User: The target is an endonuclease from Bacteroidota, possibly just one domain of it. What is its site like?

Target: MLAEQEAVLFLTQKGHTILQRNWRFKALEIDIISQIGPYIVFTEVKRISSFSPKALQEKINSVKQTRLMRAAAEYMRIFVTADMEYRFDVICYSKNANPIHIEAAFYPNI

Starting binder: QFETVPIEARADSDFEDIKVEQLSEVNENGFVDVNVTLRDSDGEVISMDLTVPAKSRIFVTQKLVQ

Structure prediction before any mutation:
């Protein structure tokens, strides 16, 4: 929760408009939904104890869930009328390091 | 042979001299090892080893509470 609040502030400072926080659709939850330019951005906020080789890979792989991609597609279908692309970002926090925002960690389609 | 991929790194305006160096090939999961270095407002060098998706962009942010 605290890391999510900081992530919202960082996204806002970068020019994102926050559309939703903790958006739920059935058993699925997306931490932050925002818009910047032509993109709807689905951001997952993760905490890690320390940065190390492959630490982000582990966290990003945990975010690359088919259920999350389906929830994002449903959001787009229900709430977004046209002409918007979408992508997935990950923001990682560590107590002893600056937060890292991975923009476009993955996209909805291959 | 070591194929270079386009990895971009940026940071909040309080940081300077951000650089990214690719350390590995893209692995079977689409990730690449990189080193990111930058200088904070006090002139201290920050160095991070990260493993990120090959087509992603890295942004180093300033902590708001710390």
């Amino acid at each position: 929760m605290l890391a999510e609040q900081e992530a919202v502030l960082f996204l806002t400072q970068k020019g994102h408009t926050i559309l939703q926080r903790n958006w739920r659709f059935k058993a699925l939850e997306i931490d932050i939904i925002s818009q910047i330019g032509p993109y709807i951005v689905f951001t997952e906020v993760k905490r890690i104890s320390s940065f190390s080789p492959k630490a982000l890979q582990e966290k990003i792989n945990s975010v690359k869930q088919t259920r999350l991609m389906r929830a994002a597609a449903e959001y787009m279908r229900i709430f977004v009328t046209a002409d918007m692309e979408y992508r997935f970002d990950v923001i990682c926090y560590s107590k002893n390091a600056n937060p890292i925002h991975i923009e476009a960690a993955f996209y909805p389609n291959i | 042979q070591f194929e270079t991929v386009p990895i971009e790194a940026r940071a909040d305006s309080d940081f300077e001299d951000i650089k990214v160096e690719q350390l590995s090939e893209v692995n079977e999961n689409g990730f690449v090892d990189v080193n990111v270095t930058l200088r904070d407002s006090d002139g201290e060098v920050i160095s991070m080893d990260l493993t990120v998706p090959a087509k992603s962009r890295i942004f180093v942010t300033q902590k708001l509470v710390q």

Reply: The site spans helical surfaces around target Phe10 and Leu56, a strand running from Ile100 to Glu103, and neighbouring loops. All structures and binding effects here are model predictions, not experimental findings.

User: Tell me whether F31M with M48R affects binding.

Reply: It seems to: predicted binding weakens sharply, with no reliable pose. Binder Phe31, in strand 3, originally rests on target Gln57, Ile60 and Asn61, and Met48, in strand 4, on target Ile100. Losing the ring or putting charge beside isoleucine could be responsible.

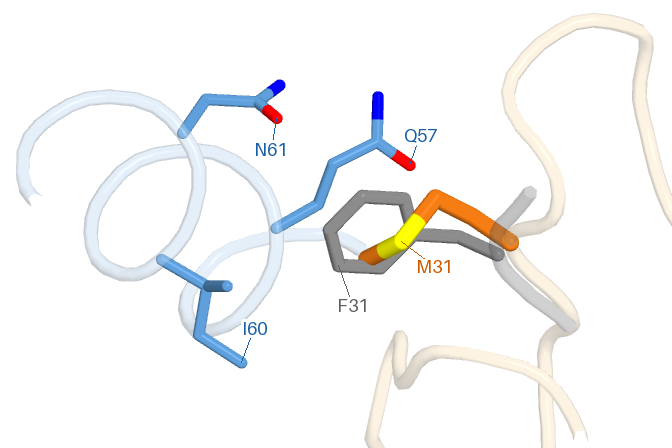
F31M laid onto the earlier pose near target Gln57, Ile60 and Asn61, with the old side chain gray, the new orange and target residues blue. Dashes in these pictures mark polar contacts in a single prediction; the description keeps to bonds found in a majority of the models.

User: Is the D49R, R57Q variant predicted to be the better binder?

Reply: No, predicted worse. In binder strand 5, Gln57 keeps the backbone hydrogen bond to target Glu103 but loses arginine's salt bridge and packing there. That may outweigh the binder's new Arg49 contact with target Pro53 and relief from repulsion by target Arg87.

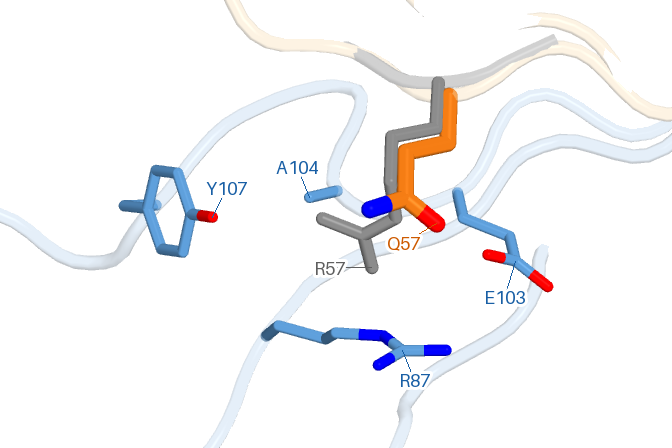
R57Q with target Arg87, Glu103, Ala104 and Tyr107.

User: Does T51H with R57K bind less or more avidly?

Reply: Much less avidly, by prediction, and its placement is uncertain. Histidine may crowd target Gln57, which binder Thr51 contacts from strand 4. Lysine keeps the positive charge but may not reproduce arginine's fit against target Glu103.

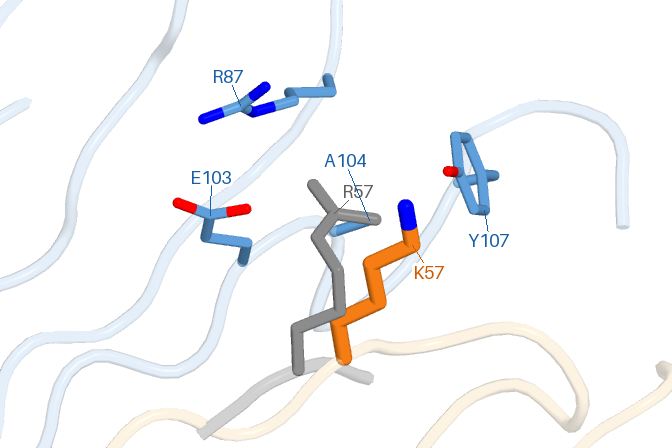
R57K with target Arg87, Glu103, Ala104 and Tyr107.

User: Evaluate the effect of L50R with F59L on affinity.

Reply: Predicted affinity drops steeply, leaving no dependable pose. Binder Leu50, in strand 4, lies against target Phe51 and Leu56, unpromising neighbours for a charge. The other edit removes the binder's strand 5 ring that lies on target Lys14.

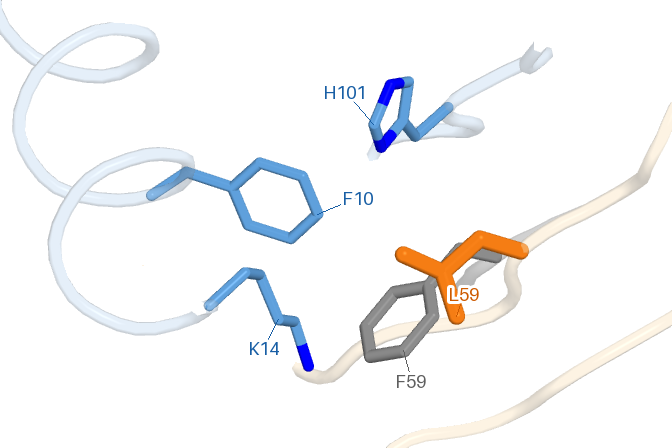
F59L with target Phe10, Lys14 and His101.

User: For V52K with Q62L, which way does binding move?

Reply: Far downward in the predictions, with no clear docking. Binder Val52 only grazes target Leu56 and Ile102, and loop residue Gln62 only brushes target Phe10, Asn98 and Pro99. Such light contacts explain little, though lysine may suit the greasy patch poorly.

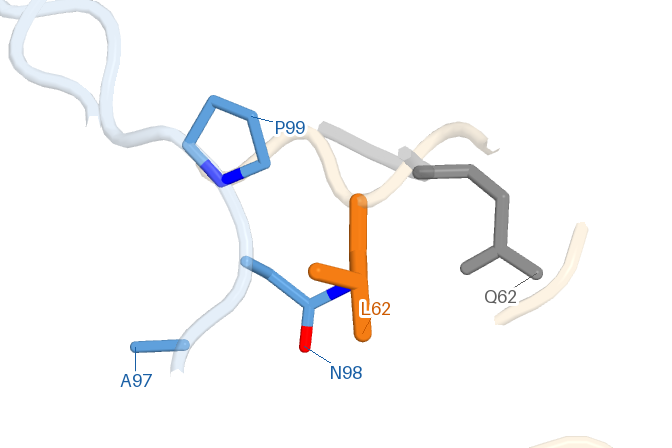
Q62L laid onto the earlier pose near target Ala97, Asn98 and Pro99.

User: Tell me whether T51A affects binding.

Reply: It seems to: predicted binding improves, making this the best design so far. Binder Ala51 packs against target Pro53, whereas threonine contacts target Gln57, and binder Asp49 also settles against that proline. A smaller side chain may let the strand sit more snugly.

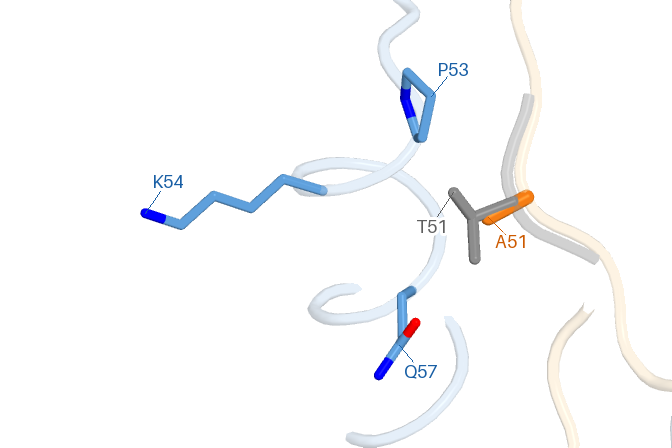
T51A with target Pro53, Lys54 and Gln57.

User: Is Q62V with K63N predicted to bind better?

Reply: No, far worse, with no trustworthy pose. Binder loop residue Lys63 hydrogen-bonds to the backbone of target Asn96 and lies along Ala97 and Asn98. Asparagine may be too short for that, or branched valine may distort the binder's loop.

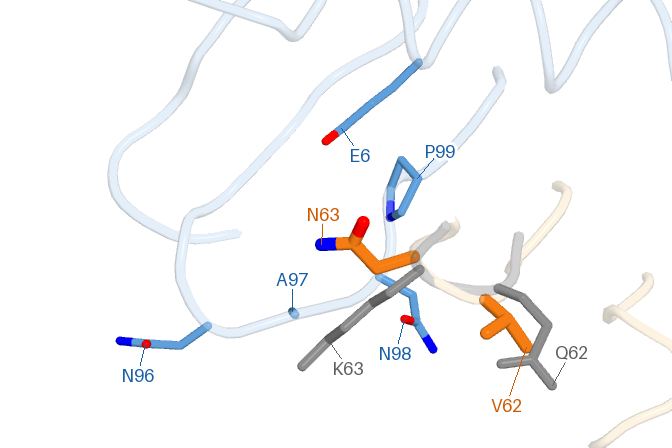
K63N and Q62V with target Glu6, Asn96, Ala97, Asn98 and Pro99.

User: Does F15L with K55S bind less or more avidly than the best design so far?

Reply: About equally, the predictions say, so neither edit stays. Both lie in binder loops. Leu15 skims target Asn98, as phenylalanine does. Ser55 gives up lysine's packing and backbone hydrogen bond with target Tyr107, which appear dispensable in this candidate.

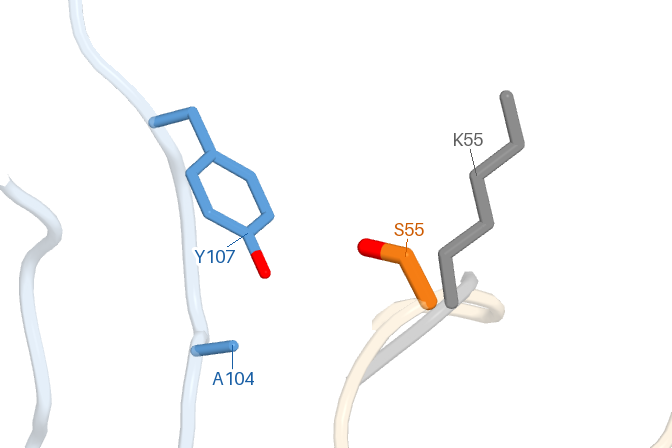
K55S with target Ala104 and Tyr107.

User: Evaluate F31W with L50I.

Reply: Predicted affinity decreases. Binder Trp31 keeps target Gln57 and gains Leu56 but loses Ile60 and Asn61, while binder Ile50 trades target Leu56 for Phe51 and Ile100. Binder Asp49 and Val60 also lose packing, suggesting a subtly shifted fit.

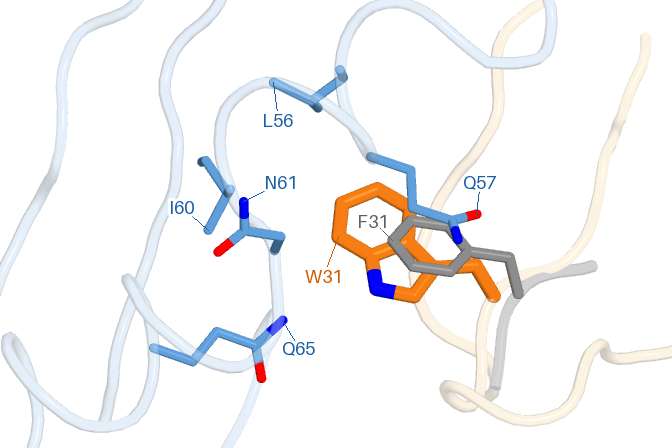
F31W with target Leu56, Gln57, Ile60, Asn61 and Gln65.

User: For L50I with P53K, which way does binding move?

Reply: Neither way appreciably, as modelled, so the pair is set aside. Binder Ile50 keeps target Leu56 and adds Ile100, which binder Val60 releases. Binder Lys53, in strand 4, largely loses proline's contact with target Ala105, perhaps offset by binder Ser56's new hydrogen bond to the target's Ala104 backbone.

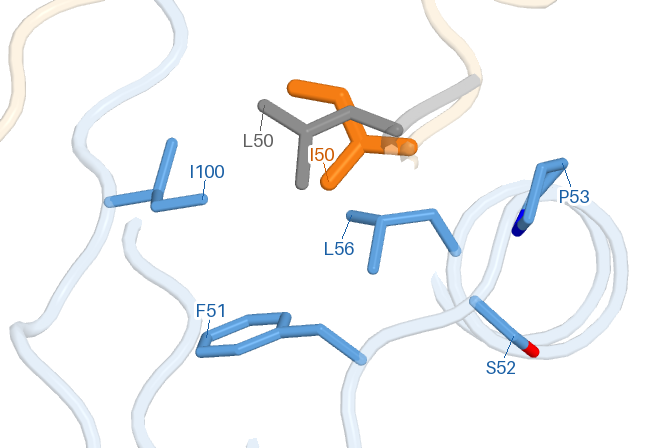
L50I with target Phe51, Ser52, Pro53, Leu56 and Ile100.

User: Tell me whether L50I alone affects binding.

Reply: It doesn't appear to in the predictions, and it is not kept here. Binder Ile50 adds target Ile100 to its Leu56 contact, but the two similarly sized hydrophobic side chains seem interchangeable. This points to tryptophan as the likelier problem in the F31W candidate.

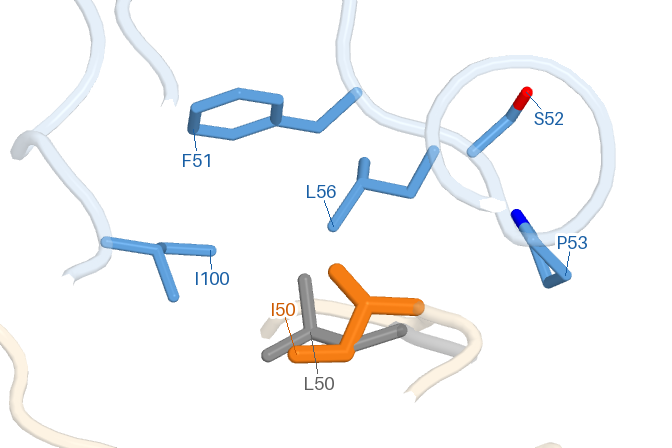
L50I alone with target Phe51, Ser52, Pro53, Leu56 and Ile100.

User: Is M48I with P53K predicted to bind better?

Reply: No, predicted worse, and the binder docks differently. Its residue 48 leaves target Ile100 for Val90, Cys92 and Ile102. Binder Lys53 forms a salt bridge with target Glu85 and meets Phe106, replacing proline's contact with Ala105. These gains apparently fail to match the earlier arrangement.

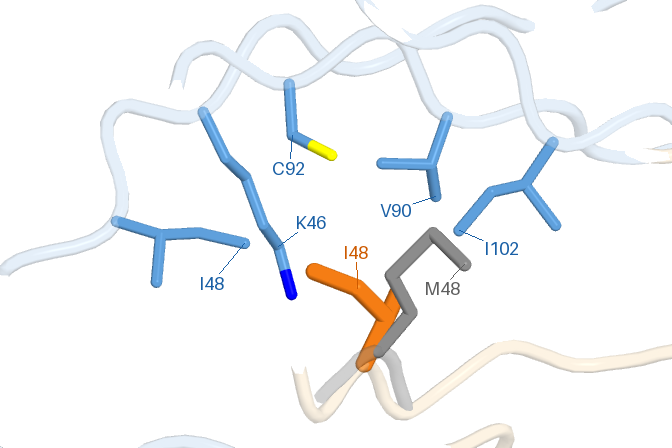
M48I, with the old binder laid onto the new pose, near target Lys46, Ile48, Val90, Cys92 and Ile102.

User: Does R57Y with V60M bind less or more avidly?

Reply: Far less avidly, as computed, with no convincing pose. Tyrosine cannot form binder Arg57's salt bridge to target Glu103. Methionine may also be too long where binder Val60, in the same strand, meets target Ile100.

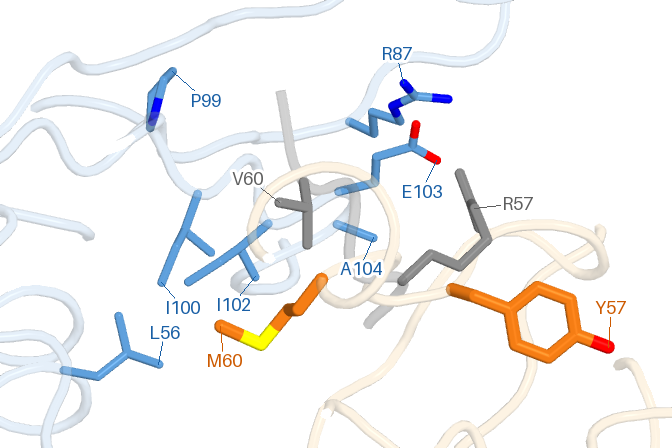
R57Y and V60M with target Leu56, Arg87, Pro99, Ile100, Ile102, Glu103 and Ala104.

User: Evaluate M48I with T61L.

Reply: Predicted affinity increases, and both edits enter the best design so far. In the binder's loop, Leu61 loses threonine's side-chain hydrogen bond to target Pro99 but keeps the backbone bonds to Asn98 and Pro99. It packs against target Pro99 and His101 as well as Phe10, whereas binder Ile48 only grazes target Phe51 and Ile100. Leucine's broader packing is a plausible cause, though neither edit is tested alone.

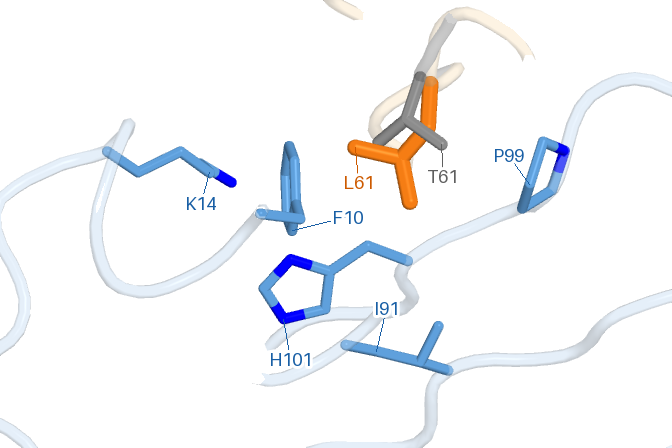
T61L with target Phe10, Lys14, Ile91, Pro99 and His101.

User: For L50I with Q62N, which way does binding move?

Reply: Upward in the predictions, so both join the best design so far. Binder residue 50 contacts target Phe51, Leu56 and Ile100 before and after, and binder Asn62 remains peripheral. Binder Ile48 takes over from Val60 against target Ile100. These small shifts don't clearly explain the gain, and L50I's earlier neutral result comes from a different background.

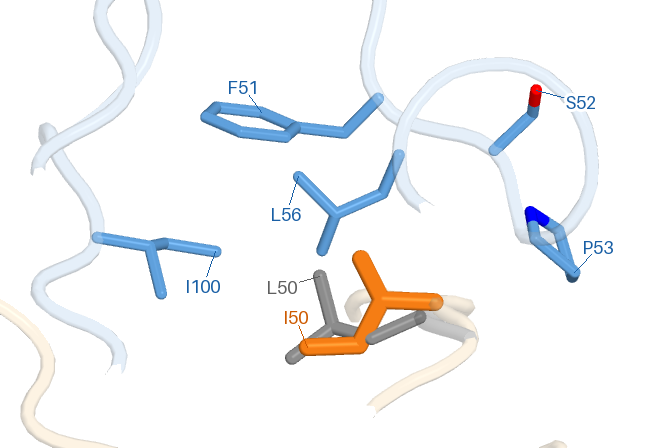
L50I with target Phe51, Ser52, Pro53, Leu56 and Ile100.

User: Tell me whether F31H with I50E affects binding.

Reply: It seems to: predicted binding weakens drastically, with no credible pose. Glutamate puts charge where binder Ile50 meets target Phe51, Leu56 and Ile100, probably at a high cost in lost hydration. Histidine also gives the binder a more polar ring where Phe31 meets target Ile60.

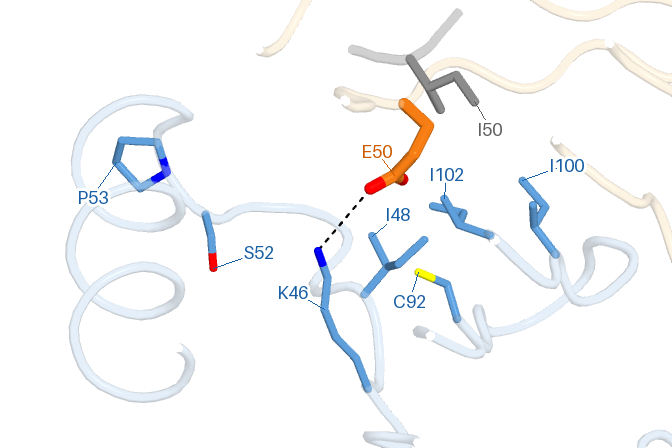
I50E with target Lys46, Ile48, Ser52, Pro53, Cys92, Ile100 and Ile102.

User: Which design is best overall?

Reply: The one carrying M48I, L50I, T51A, T61L and Q62N, predicted to bind far better than the start, with a confidently modelled interface.

Its sequence: QFETVPIEARADSDFEDIKVEQLSEVNENGFVDVNVTLRDSDGEVISIDIAVPAKSRIFVLNKLVQ

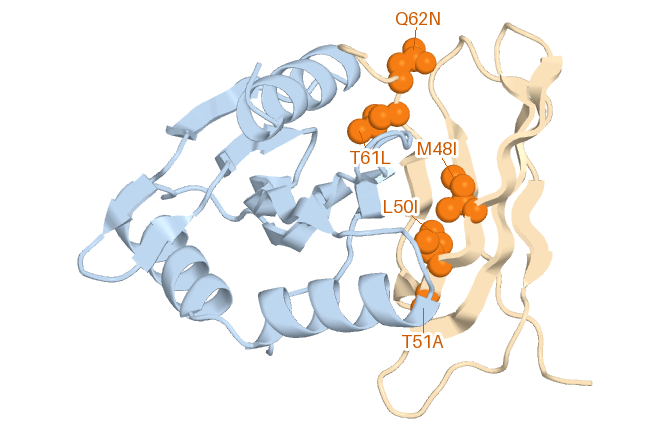
The final complex, target pale blue and binder pale orange, with side chains that differ from the start as orange spheres.

User: What does this target want from a binder?

Reply: The predictions favor backbone pairing from binder residues 57, 59 and 61 to target Glu103, His101 and Pro99, flanked by hydrophobic packing. On the binder, that means uncharged, greasy residues at 48 and 50 near target Ile100, small Ala51 against target Pro53, and Leu61 against target Phe10. They also favor keeping binder Phe31 on target Ile60, Phe59 on target Lys14, Lys63 along the target's Asn96 loop, and Arg57 paired with target Glu103.

Candidates fare worse with charge at binder positions 48, 50 or 52, a hydrophobic residue at 62, or a replacement for Phe31 or Arg57. Those warnings all come from paired edits, so each position's share remains an inference.